The binder covers a mostly greasy surface of the target, nitrate reductase from Gammaproteobacteria, given here as what may be a single domain. One side of this surface is a short helix near the target's start, where Leu4, Val5 and His8 are exposed. Beside it run strands carrying Ile24, Ala86, Ala87, Ile95 and Ile97, and a loop with Val102, Gln103 and Phe107 closes the far edge. Charged groups, notably Glu96 and Asp22, interrupt the greasy area.

Target: MRNLVWDHLHGYTVPTPLTDIDVIYFDPACRDPERDTELENRLRACATLPWSVKNQARMHKRNGDAPYHSSLDAMSYWVEMETALAARLLTSGQIEIASPFVQHGLFKLHVTPNLKRYKPEVFRQRQHEKGWARRWPKLRFLPAAPIPPHLPD

Starting binder: EKYIEFNGVRFRLLKSYKDKDGKRVLELEVDGDELDVVLSGDVDPAVAAAVLLMVVYFPIKKSKKAKTPEERQEAYRELILLAPLAFYSYNN

Structure prediction before any mutation:
Amino acid sequence: MRNLVWDHLHGYTVPTPLTDIDVIYFDPACRDPERDTELENRLRACATLPWSVKNQARMHKRNGDAPYHSSLDAMSYWVEMETALAARLLTSGQIEIASPFVQHGLFKLHVTPNLKRYKPEVFRQRQHEKGWARRWPKLRFLPAAPIPPHLPD
Amino acid sequence: EKYIEFNGVRFRLLKSYKDKDGKRVLELEVDGDELDVVLSGDVDPAVAAAVLLMVVYFPIKKSKKAKTPEERQEAYRELILLAPLAFYSYNN
């Protein structure tokens, strides 16, 4: 999603190629990794896209986090605040768009480290590995806010 | 009357209201398709339109099987059946 906004704001008419489409869910009753592979295969049968399916109920140890309580809770630990946007189709037929954060900075081309789970080295490493500054030179990578100021000093 | 345009695609806002849980609901039209969207959290409507493009509208429109509004609605239902418990997040 955010890559489409970045392409648009840079005037690119050809979408930046996808490396994956992350699909997350939360099922603590079945944490079997093979279920994620099964779901990926079913999605590929419907659309030939680079699906990546991960049950967030099994990801906390791999991520070095405490157990998550929901998919939105898991998203609240993601490295960049602007990546923490997702959509799902509800059984009512409605499309739910959700974020654990206030999402007003995306159209300002901000890339902000997550202060809830502050990992500035991972934040900078992802920028480098993903080549974001080269592809989208107008992005503003905001510095990680220091530990919240302790007023009065 | 008023349109949100994003990446050459027009989104017509038909209705905007709050549901019983206080969540913003947007009824949108995109290329003759009607979409009903619920916002969880403080999400800008322009961000919502961008997400709809990437995870719902664009994959369906690229399908050779979904050339008419009726066929696109059926493709949306197929995605619902496969992923009712899953969030889609677009990463590069």
């Amino acid at each position: 999603m955010r890559n489409l906004v970045w392409d648009h704001l840079h005037g690119y008419t050809v979408p930046t190629p996808l490396t994956d489409i992350d699909v997350i869910y939360f099922d603590p009753a079945c944490r079997d990794p093979e279920r994620d592979t099964e779901l990926e295969n079913r999605l590929r049968a419907c659309a030939t896209l680079p699906w990546s399916v991960k049950n967030q109920a099994r990801m906390h140890k791999r991520n070095g986090d405490a157990p998550y309580h929901s998919s939105l809770d898991a998203m609240s630990y993601w490295v960049e605040m602007e990546t923490a946007l997702a959509a799902r189709l509800l059984t009512s037929g409605q499309i739910e768009i959700a974020s654990p954060f206030v999402q007003h900075g995306l159209f300002k081309l901000h890339v902000t480290p997550n202060l809830k789970r502050y990992k500035p080295e991972v934040f900078r490493q992802r920028q480098h590995e993903k080549g974001w500054a080269r592809r989208w030179p107008k992005l503003r990578f905001l510095p990680a806010a220091p530990i919240p100021p302790h007023l009065p000093d | 009357e008023k349109y949100i345009e994003f990446n050459g695609v027009r989104f017509r806002l038909l209705k905007s209201y709050k549901d019983k849980d206080g969540k913003r609901v947007l009824e949108l039209e995109v290329d003759g398709d009607e979409l009903d969207v619920v916002l969880s959290g403080d999400v800008d409507p322009a961000v919502a339109a961008a997400v709809l493009l990437m995870v719902v509208y664009f994959p369906i429109k690229k399908s050779k099987k979904a050339k008419t509004p009726e066929e696109r609605q059926e493709a949306y239902r197929e995605l619902i059946l496969l992923a009712p418990l899953a969030f889609y997040s677009y990463n590069n």

The binder, a 92-residue minibinder, met this surface with two of its strands and a helix. Strand 4 (Asp36 to Ser40) lined up with the target strand holding Ile95 and Ile97, and strand 5 (Phe87 to Tyr90) ran beside Asp22, Ile24 and Ala87. Helix 1 laid Val47, Val51 and Leu52 over greasy target side chains. The structures and the changes in binding described below were all computed by a model; none was measured.

Each mutant was compared with the running best, which was at first the starting binder.

### Mutant 1: Ser40 to Ala

The change of Ser40 to Ala, in strand 4, is expected to reduce affinity, and the starting binder remained the running best. Ser40 had hydrogen-bonded to the target's Glu96, rested against Glu96 and Ala98, and paired through its backbone with Ile97. With Ala40, the model did not settle on a reliable placement. Alanine has no hydroxyl, so the loss of the hydrogen bond to Glu96 probably contributed.

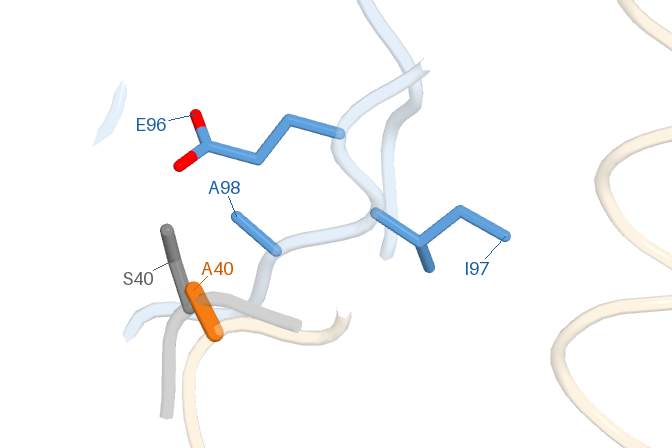
Close-up of Ser40 to Ala, with the old side chain in gray, the new one in orange and target residues Glu96, Ile97 and Ala98 in blue. The close-ups each come from a single predicted structure, whose polar contacts are dashed; some don't hold up in repeat predictions, and the text doesn't count them.

### Mutant 2: Asn91 to Asp

Asn91, in the loop at the binder's tail, was changed to Asp. Predicted affinity increases, and this mutant became the running best. Asn91 had only loosely approached the target's Arg2, Asp20, Asp22 and Thr83, and Asp91 made no lasting contact either. The whole binder shifted, however. Asp42 gained backbone pairing with Ser99 and contact with Phe101, and Val43 reached Ser99, while Val37, Leu53 and Met54 lost contacts with Ile95, Leu4 and Met1. A negative charge could favor Arg2, but two target aspartates were also close, so the contacts leave the gain largely unexplained.

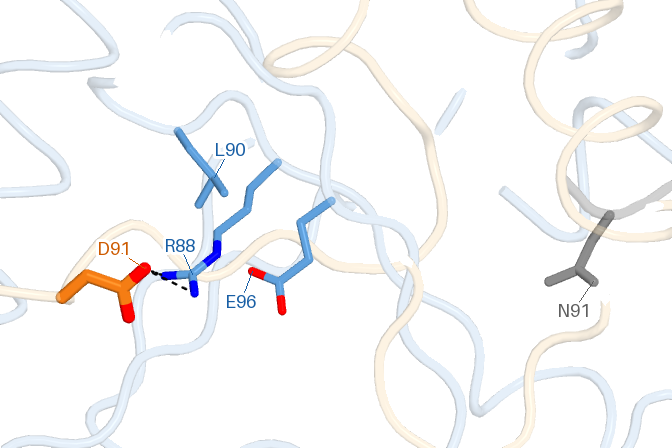
Close-up of Asn91 to Asp, with the old binder laid onto the new pose and target residues Arg88, Leu90 and Glu96 drawn.

### Mutant 3: Ser89 to Tyr and Tyr90 to Trp

Two neighbors in strand 5 were changed together, Ser89 to Tyr and Tyr90 to Trp. The pair is expected to reduce affinity, and it was not kept. Beforehand, Ser89 lay loosely near the target's Ile24, Tyr25 and Arg88, and Tyr90 near Phe26 and Arg88. Neither replacement held a steady contact. As the binder moved, Phe6, Val37 and Leu39 gained greasy contacts with Leu4, Ile95 and Ile97. In exchange, Asn7 lost its hydrogen bond to His8, Asp36 its hydrogen bond to Gln94, and Ser40 its backbone pairing with Ser99. The added bulk may have fitted poorly, though the two changes cannot be judged separately.

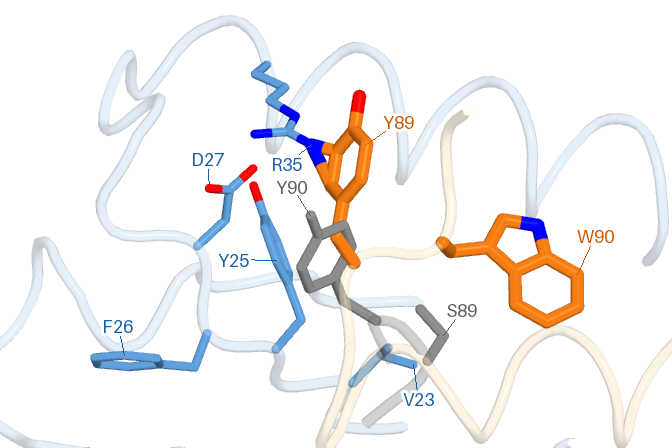
Close-up of Ser89 to Tyr and Tyr90 to Trp, with target residues Val23, Tyr25, Phe26, Asp27 and Arg35 drawn.

### Mutant 4: Met54 to Glu and Tyr88 to Phe

Met54 to Glu, in helix 1, was combined with Tyr88 to Phe, in strand 5. Predicted affinity increases for this double mutant, which became the running best. Met54 had rested on Val5 and His8 of the target; the side chain of Glu54 instead hydrogen-bonded to the backbone of Met1. Tyr88 had paired with Ile24, hydrogen-bonded to Glu96 and touched several neighbors. In the shifted pose, Phe88 lay only loosely near Met1, Ile21, Asp22 and Leu85. Phe6 gained Leu4 and Val5, and Leu39 gained Ile97, but the earlier contacts of Asp42 and Val43 with Ser99 and Phe101 were lost. Phenylalanine, lacking a hydroxyl, may suit the greasy residues around its new place, but nothing here shows which change brought the gain.

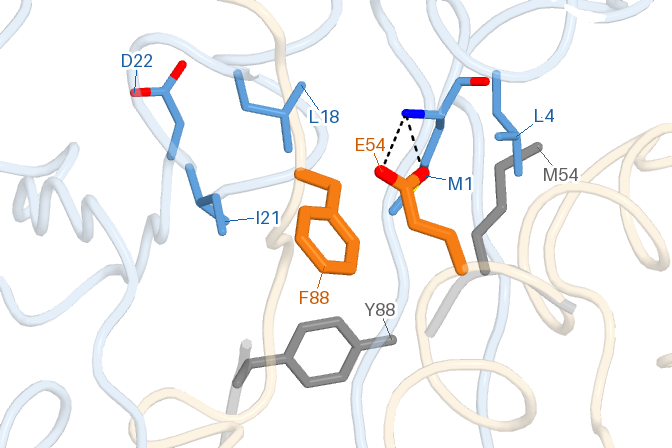
Close-up of Tyr88 to Phe and Met54 to Glu, with the old binder laid onto the new pose and target residues Met1, Leu4, Leu18, Ile21 and Asp22 drawn.

### Mutant 5: Leu35 to Glu and Ile80 to Ala

Leu35 to Glu, in strand 4, came with Ile80 to Ala, in helix 2. A large drop in affinity is predicted, and the running best stayed as it was. The old residues did little at the interface: Leu35 came loosely near the target's Ile95, and Ile80 had no steady contact. The model found no dependable placement for the double mutant. One possibility is that a charge in place of a greasy side chain, or the loss of bulk at position 80, upset the binder itself, but the contacts cannot confirm it.

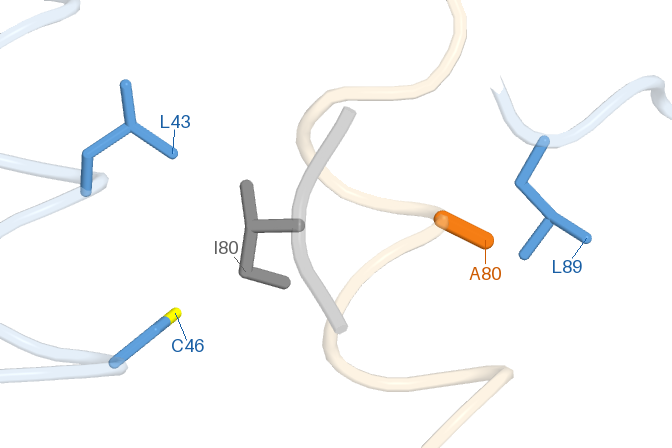
Close-up of Ile80 to Ala, with the mutant laid onto the earlier design's pose and target residues Leu43, Cys46 and Leu89 drawn.

### Mutant 6: Ser89 to Arg

With Ser89 in strand 5 changed to Arg, predicted affinity decreases, and the change was dropped. Ser89 had rested against the target's Trp78. Arg89 kept that contact, added one with Asp22 and paired with Asp22 through the backbone. It also brought its positive charge close to Arg126, and repulsion between the two may have outweighed the added contacts.

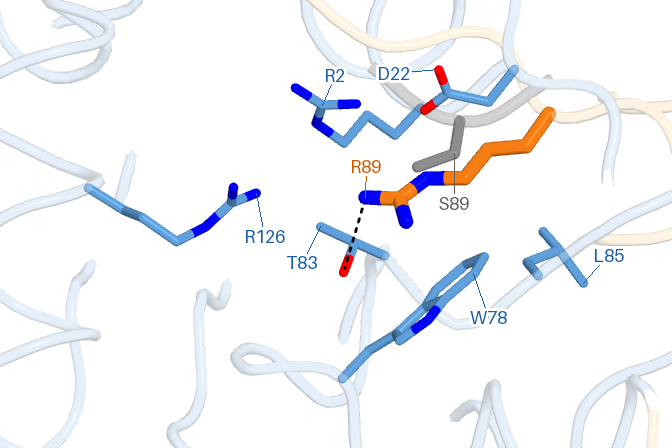
Close-up of Ser89 to Arg, with target residues Arg2, Asp22, Trp78, Thr83, Leu85 and Arg126 drawn.

### Mutant 7: Ala48 to Leu and Arg77 to Ser

Ala48 to Leu, in helix 1, was paired with Arg77 to Ser, in helix 2. Together they are expected to reduce affinity greatly, so neither was carried forward. Ala48 had come only loosely near the target's Ile97, and Arg77 near Leu89. The mutant had no reliable predicted placement. Such slight contacts do not account for so large a loss, and the two changes cannot be told apart.

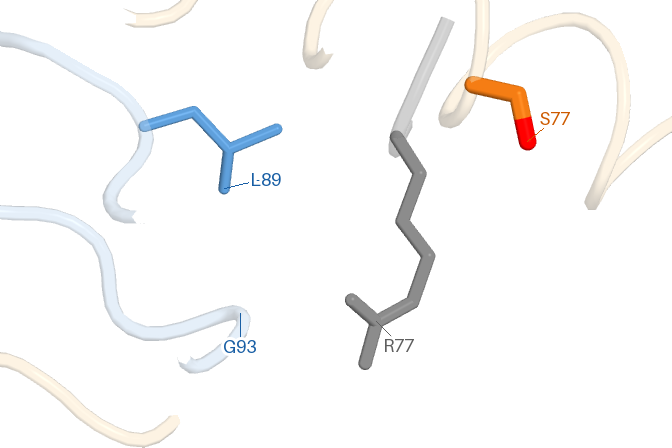
Close-up of Arg77 to Ser, with the mutant laid onto the earlier design's pose and target residues Leu89 and Gly93 drawn.

### Mutant 8: Leu52 to Met

The change of Leu52 to Met, in helix 1, gave a far lower predicted affinity, and Leu52 was retained. Both side chains lay against the target's Ile95 and Ile97, so the direct contacts looked alike. Elsewhere, Phe6 lost Phe107, Ser40 lost its packing on Glu96, and Val47 lost Leu85. Methionine's different shape may have disturbed the fit around the helix, but the contacts explain the size of the drop only in part.

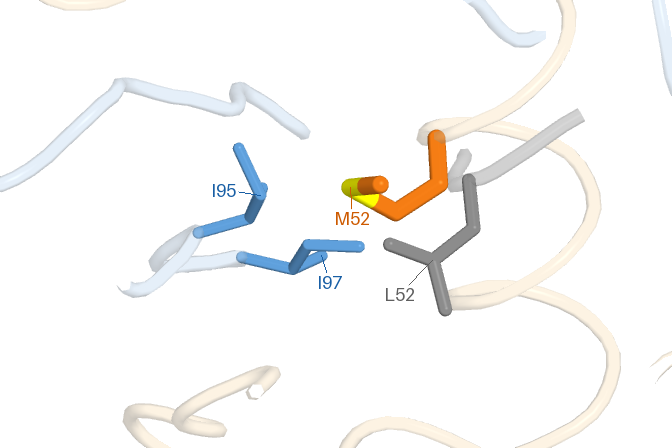
Close-up of Leu52 to Met, with target residues Ile95 and Ile97 drawn.

### Mutant 9: Asp91 to Asn

Asp91, in the tail loop, was returned to Asn. Predicted affinity is essentially unchanged, and the running best kept Asp91. In this context Asp91 formed a salt bridge with the target's Arg126 but sat close to the like-charged Asp22. Asn91 instead made a hydrogen bond from its backbone to Arg2 and rested on Leu18. The attraction and repulsion felt by Asp91 may have roughly cancelled, which would leave little to lose with the charge.

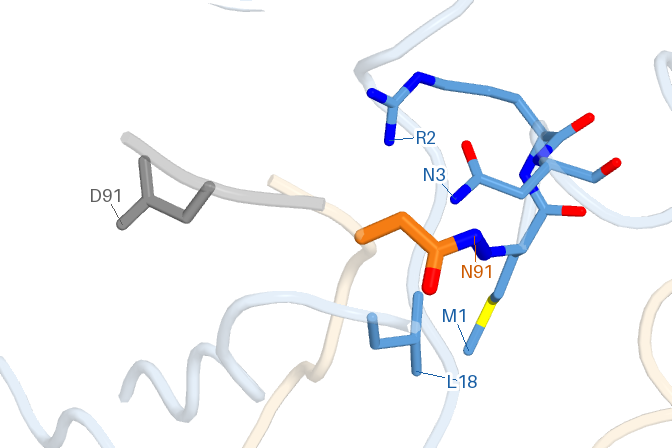
Close-up of Asp91 to Asn, with the old binder laid onto the new pose and target residues Met1, Arg2, Asn3 and Leu18 drawn.

### Mutant 10: Val51 to Ile and Leu85 to Tyr

Val51 to Ile, in helix 1, was joined by Leu85 to Tyr, in the loop before strand 5. This mutant is expected to reduce affinity and was set aside. Ile51 touched the same target residues as Val51: Met1, Leu85 and Ile97. The binder's Leu85 had been loosely near Ile24, Tyr25, Phe26, Ser71 and Arg88, whereas Tyr85 approached only Tyr25 and Arg88. The larger tyrosine may have fitted less well, but a contribution from Ile51 cannot be excluded.

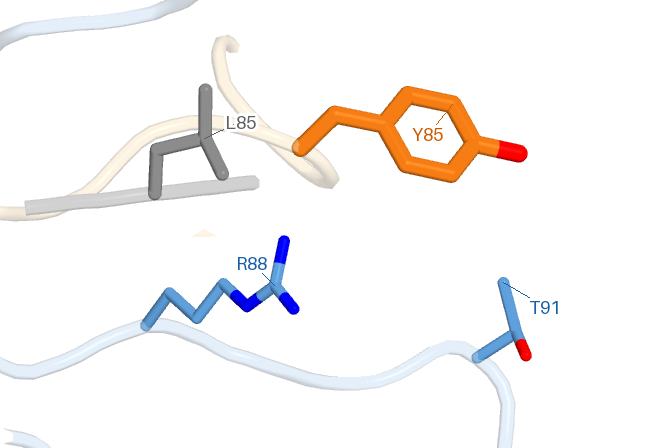
Close-up of Leu85 to Tyr, with the old binder laid onto the new pose and target residues Arg88 and Thr91 drawn.

### Mutant 11: Val43 to Gln

For Val43 to Gln, in the loop after strand 4, predicted affinity decreases, and valine was kept. Val43 had lain loosely along the target's Ile97, Ala98 and Ser99. The side chain of Gln43 hydrogen-bonded to the backbones of Phe101 and Gln103, yet Ser40 lost its packing on Glu96, Asp42 its contact with Val102, and Leu52 its contact with Ile97. A polar side chain probably suited this largely greasy patch less well, despite its new hydrogen bonds.

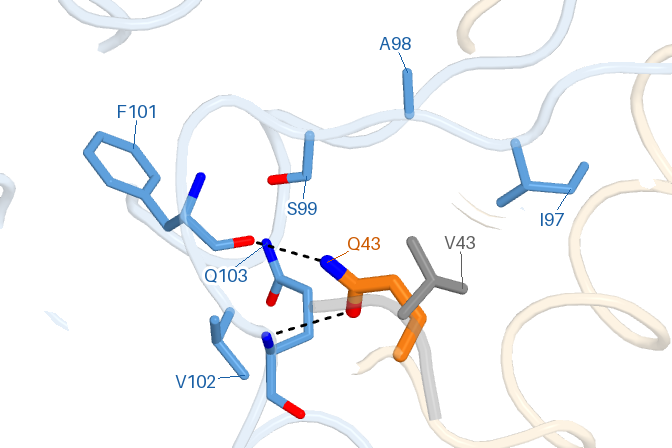
Close-up of Val43 to Gln, with target residues Ile97, Ala98, Ser99, Phe101, Val102 and Gln103 drawn.

### Mutant 12: Tyr76 to Leu and Leu82 to Met

Two helix 2 residues were changed, Tyr76 to Leu and Leu82 to Met. Predicted affinity decreases sharply, and the running best was unaffected. Tyr76 had rested on the target's Ile95, while Leu76 moved to Leu89. Leu82 had covered Leu39, Arg42 and Leu43; Met82 touched Arg42 and Cys46. Leu52 also lost Ile97. Giving up the aromatic ring over Ile95 may have hurt, but the share of each change is unknown.

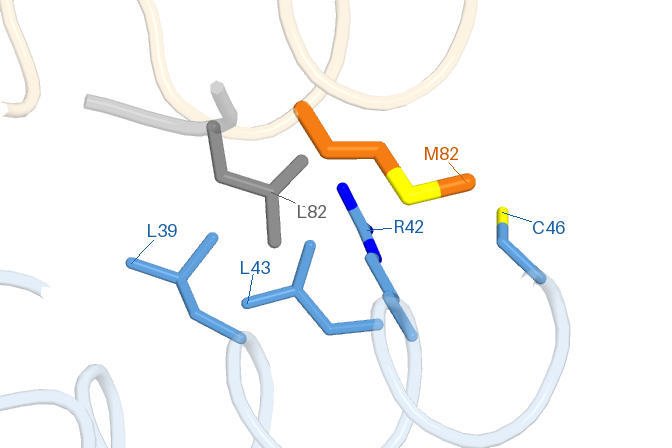
Close-up of Leu82 to Met, with target residues Leu39, Arg42, Leu43 and Cys46 drawn.

### Mutant 13: Asn7 to Ala and Glu74 to Lys

Asn7 to Ala, in the loop after strand 1, was combined with Glu74 to Lys, in helix 2. The pair is expected to enhance affinity, and it became the running best. Asn7 had hydrogen-bonded to the target's His8 and rested on it; Ala7 kept only the packing. Position 74 had no steady contact with the target before or after. The contacts therefore show a small loss and do not explain the gain, which cannot be assigned to either change.

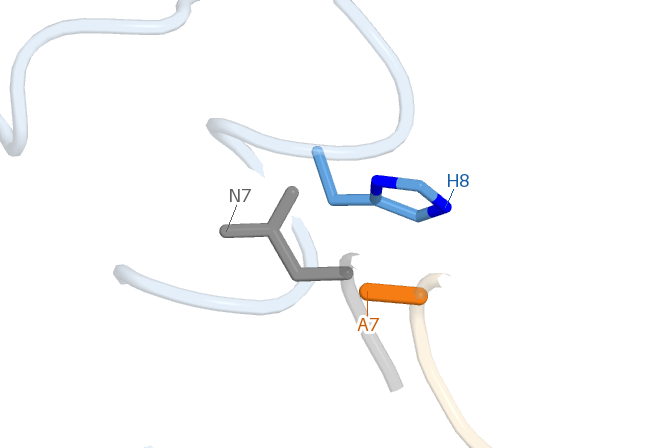
Close-up of Asn7 to Ala, with target residue His8 drawn.

### Mutant 14: Leu85 to Asn and Phe88 to Val

Leu85 to Asn, in the loop, and Phe88 to Val, in strand 5, left predicted affinity about level, so the running best was not replaced. Asn85 gained backbone hydrogen bonds to the target's Arg88 and Leu89, where Leu85 had made only loose contacts. Phe88 had covered Met1, Ile21, Val23 and Ala87; the smaller Val88 kept just the backbone pairing with Ala87. Tyr90 gained backbone pairing with Met1, while Asn92 lost a backbone hydrogen bond to Asp22. These gains and losses may have balanced.

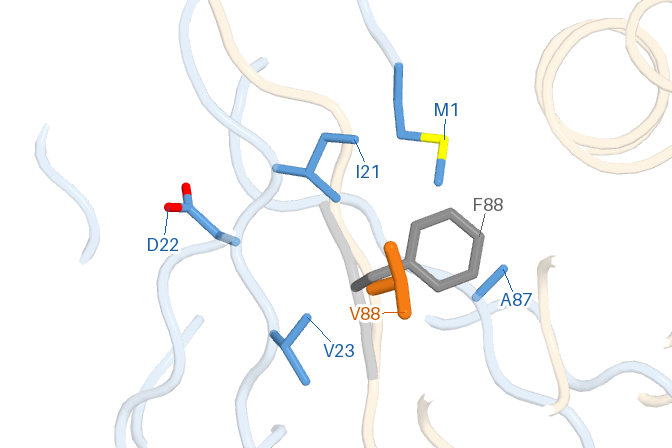
Close-up of Phe88 to Val, with target residues Met1, Ile21, Asp22, Val23 and Ala87 drawn.

### Mutant 15: Ala46 to Val and Tyr90 to Phe

Ala46 to Val, at the start of helix 1, accompanied Tyr90 to Phe, in strand 5. Predicted affinity decreases, and neither change was kept. Position 46 touched the target's Phe107 in both versions. Phe90 kept the contacts of Tyr90 with Met1, Leu18 and Ile21 and added backbone pairing with Met1, but Asn92 lost its backbone hydrogen bond to Asp22. Extra bulk at position 46 or the missing hydroxyl at position 90 might be responsible; the contacts do not decide between them.

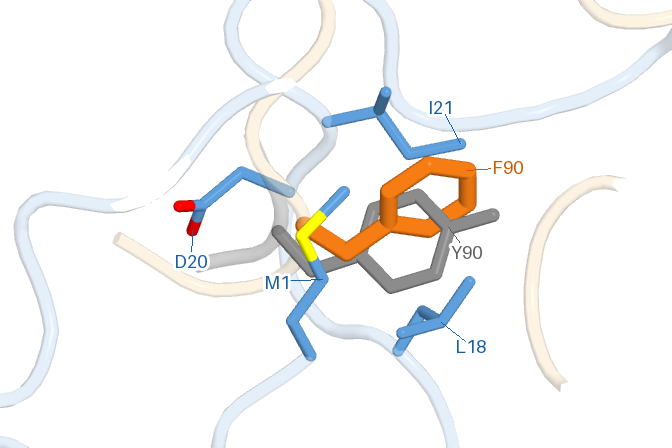
Close-up of Tyr90 to Phe, with target residues Met1, Leu18, Asp20 and Ile21 drawn.

### Mutant 16: Ala83 to Lys and Asp91 to Ser

Ala83 to Lys, in the loop after helix 2, was tested with Asp91 to Ser, in the tail loop. No real change in affinity is predicted, and the running best stood. Lys83 came only loosely near the target's Arg88. Asp91 had formed a salt bridge with Arg2 and hydrogen bonds with Arg2, Thr19 and Asp20, while lying close to the like charge of Asp20. Ser91 kept only loose contact with Asn3 and Thr19. As with asparagine, losing both the favorable and the unfavorable charge effects may have come out nearly even.

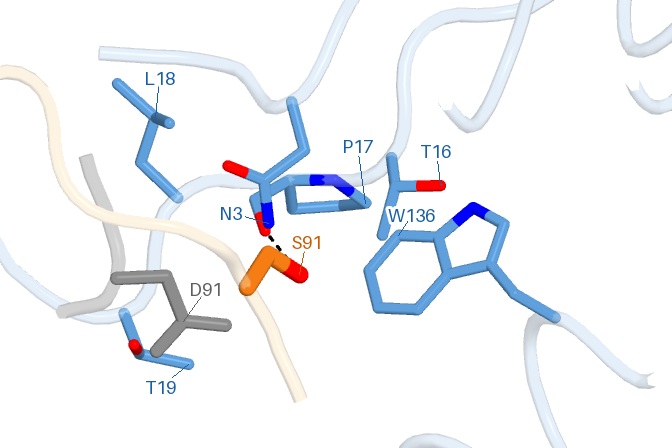
Close-up of Asp91 to Ser, with the old binder laid onto the new pose and target residues Asn3, Thr16, Pro17, Leu18, Thr19 and Trp136 drawn.

### The overall best

The best design was mutant 13, which carries Asn7 to Ala, Met54 to Glu, Glu74 to Lys, Tyr88 to Phe and Asn91 to Asp. Its predicted affinity is far higher than that of the starting binder.

Final binder: EKYIEFAGVRFRLLKSYKDKDGKRVLELEVDGDELDVVLSGDVDPAVAAAVLLEVVYFPIKKSKKAKTPEERQKAYRELILLAPLAFFSYDN

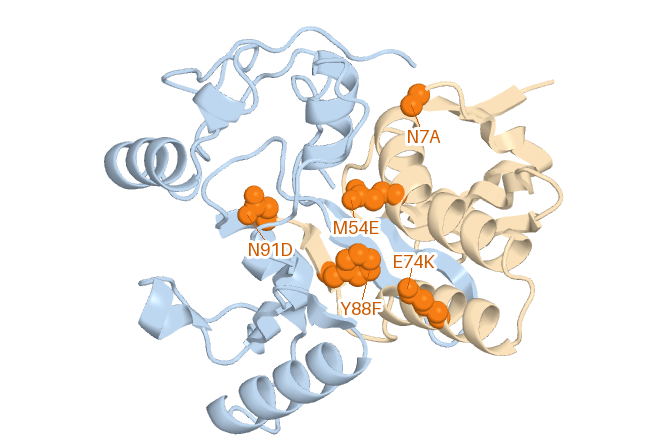
The whole final complex, with the target in pale blue, the binder in pale orange and the side chains that differ from the start shown as orange spheres.

### What this target wants from a binder

The predictions favored a greasy core with a few well-placed polar groups. In the final design, Phe6 covered the target's Leu4, Val5, His8 and Phe107, while Val47, Val51 and Leu52 covered Leu85, Ile95, Ile97 and Phe107. Leucine was clearly preferred to methionine at position 52, and valine to glutamine at position 43.

Strand 4 needed backbone pairing with Ile95 and Ile97, together with a small hydroxyl side chain at position 40 to meet Glu96. In strand 5, serine was favored at position 89: arginine alone did worse, as did tyrosine in a paired change. Tyrosine at position 90 also looked preferable, though both alternatives were tested only alongside other changes. Position 88 accepted phenylalanine and, together with a change at position 85, valine.

The tail loop was more forgiving. Aspartate at position 91 came with a gain when first introduced, yet asparagine later matched it, as did serine in a paired change, so its charge should not be counted as essential. The benefits of Ala7, Glu54, Lys74 and Phe88 likewise remain tied to the pairs in which they arrived.

The predictions advise against a positive charge near Arg126 and a polar side chain against the patch at Ile97 and Ala98. They also urge caution with helix 2 and with positions 35 and 48, where paired changes brought large predicted losses even though some of the residues hardly met the target.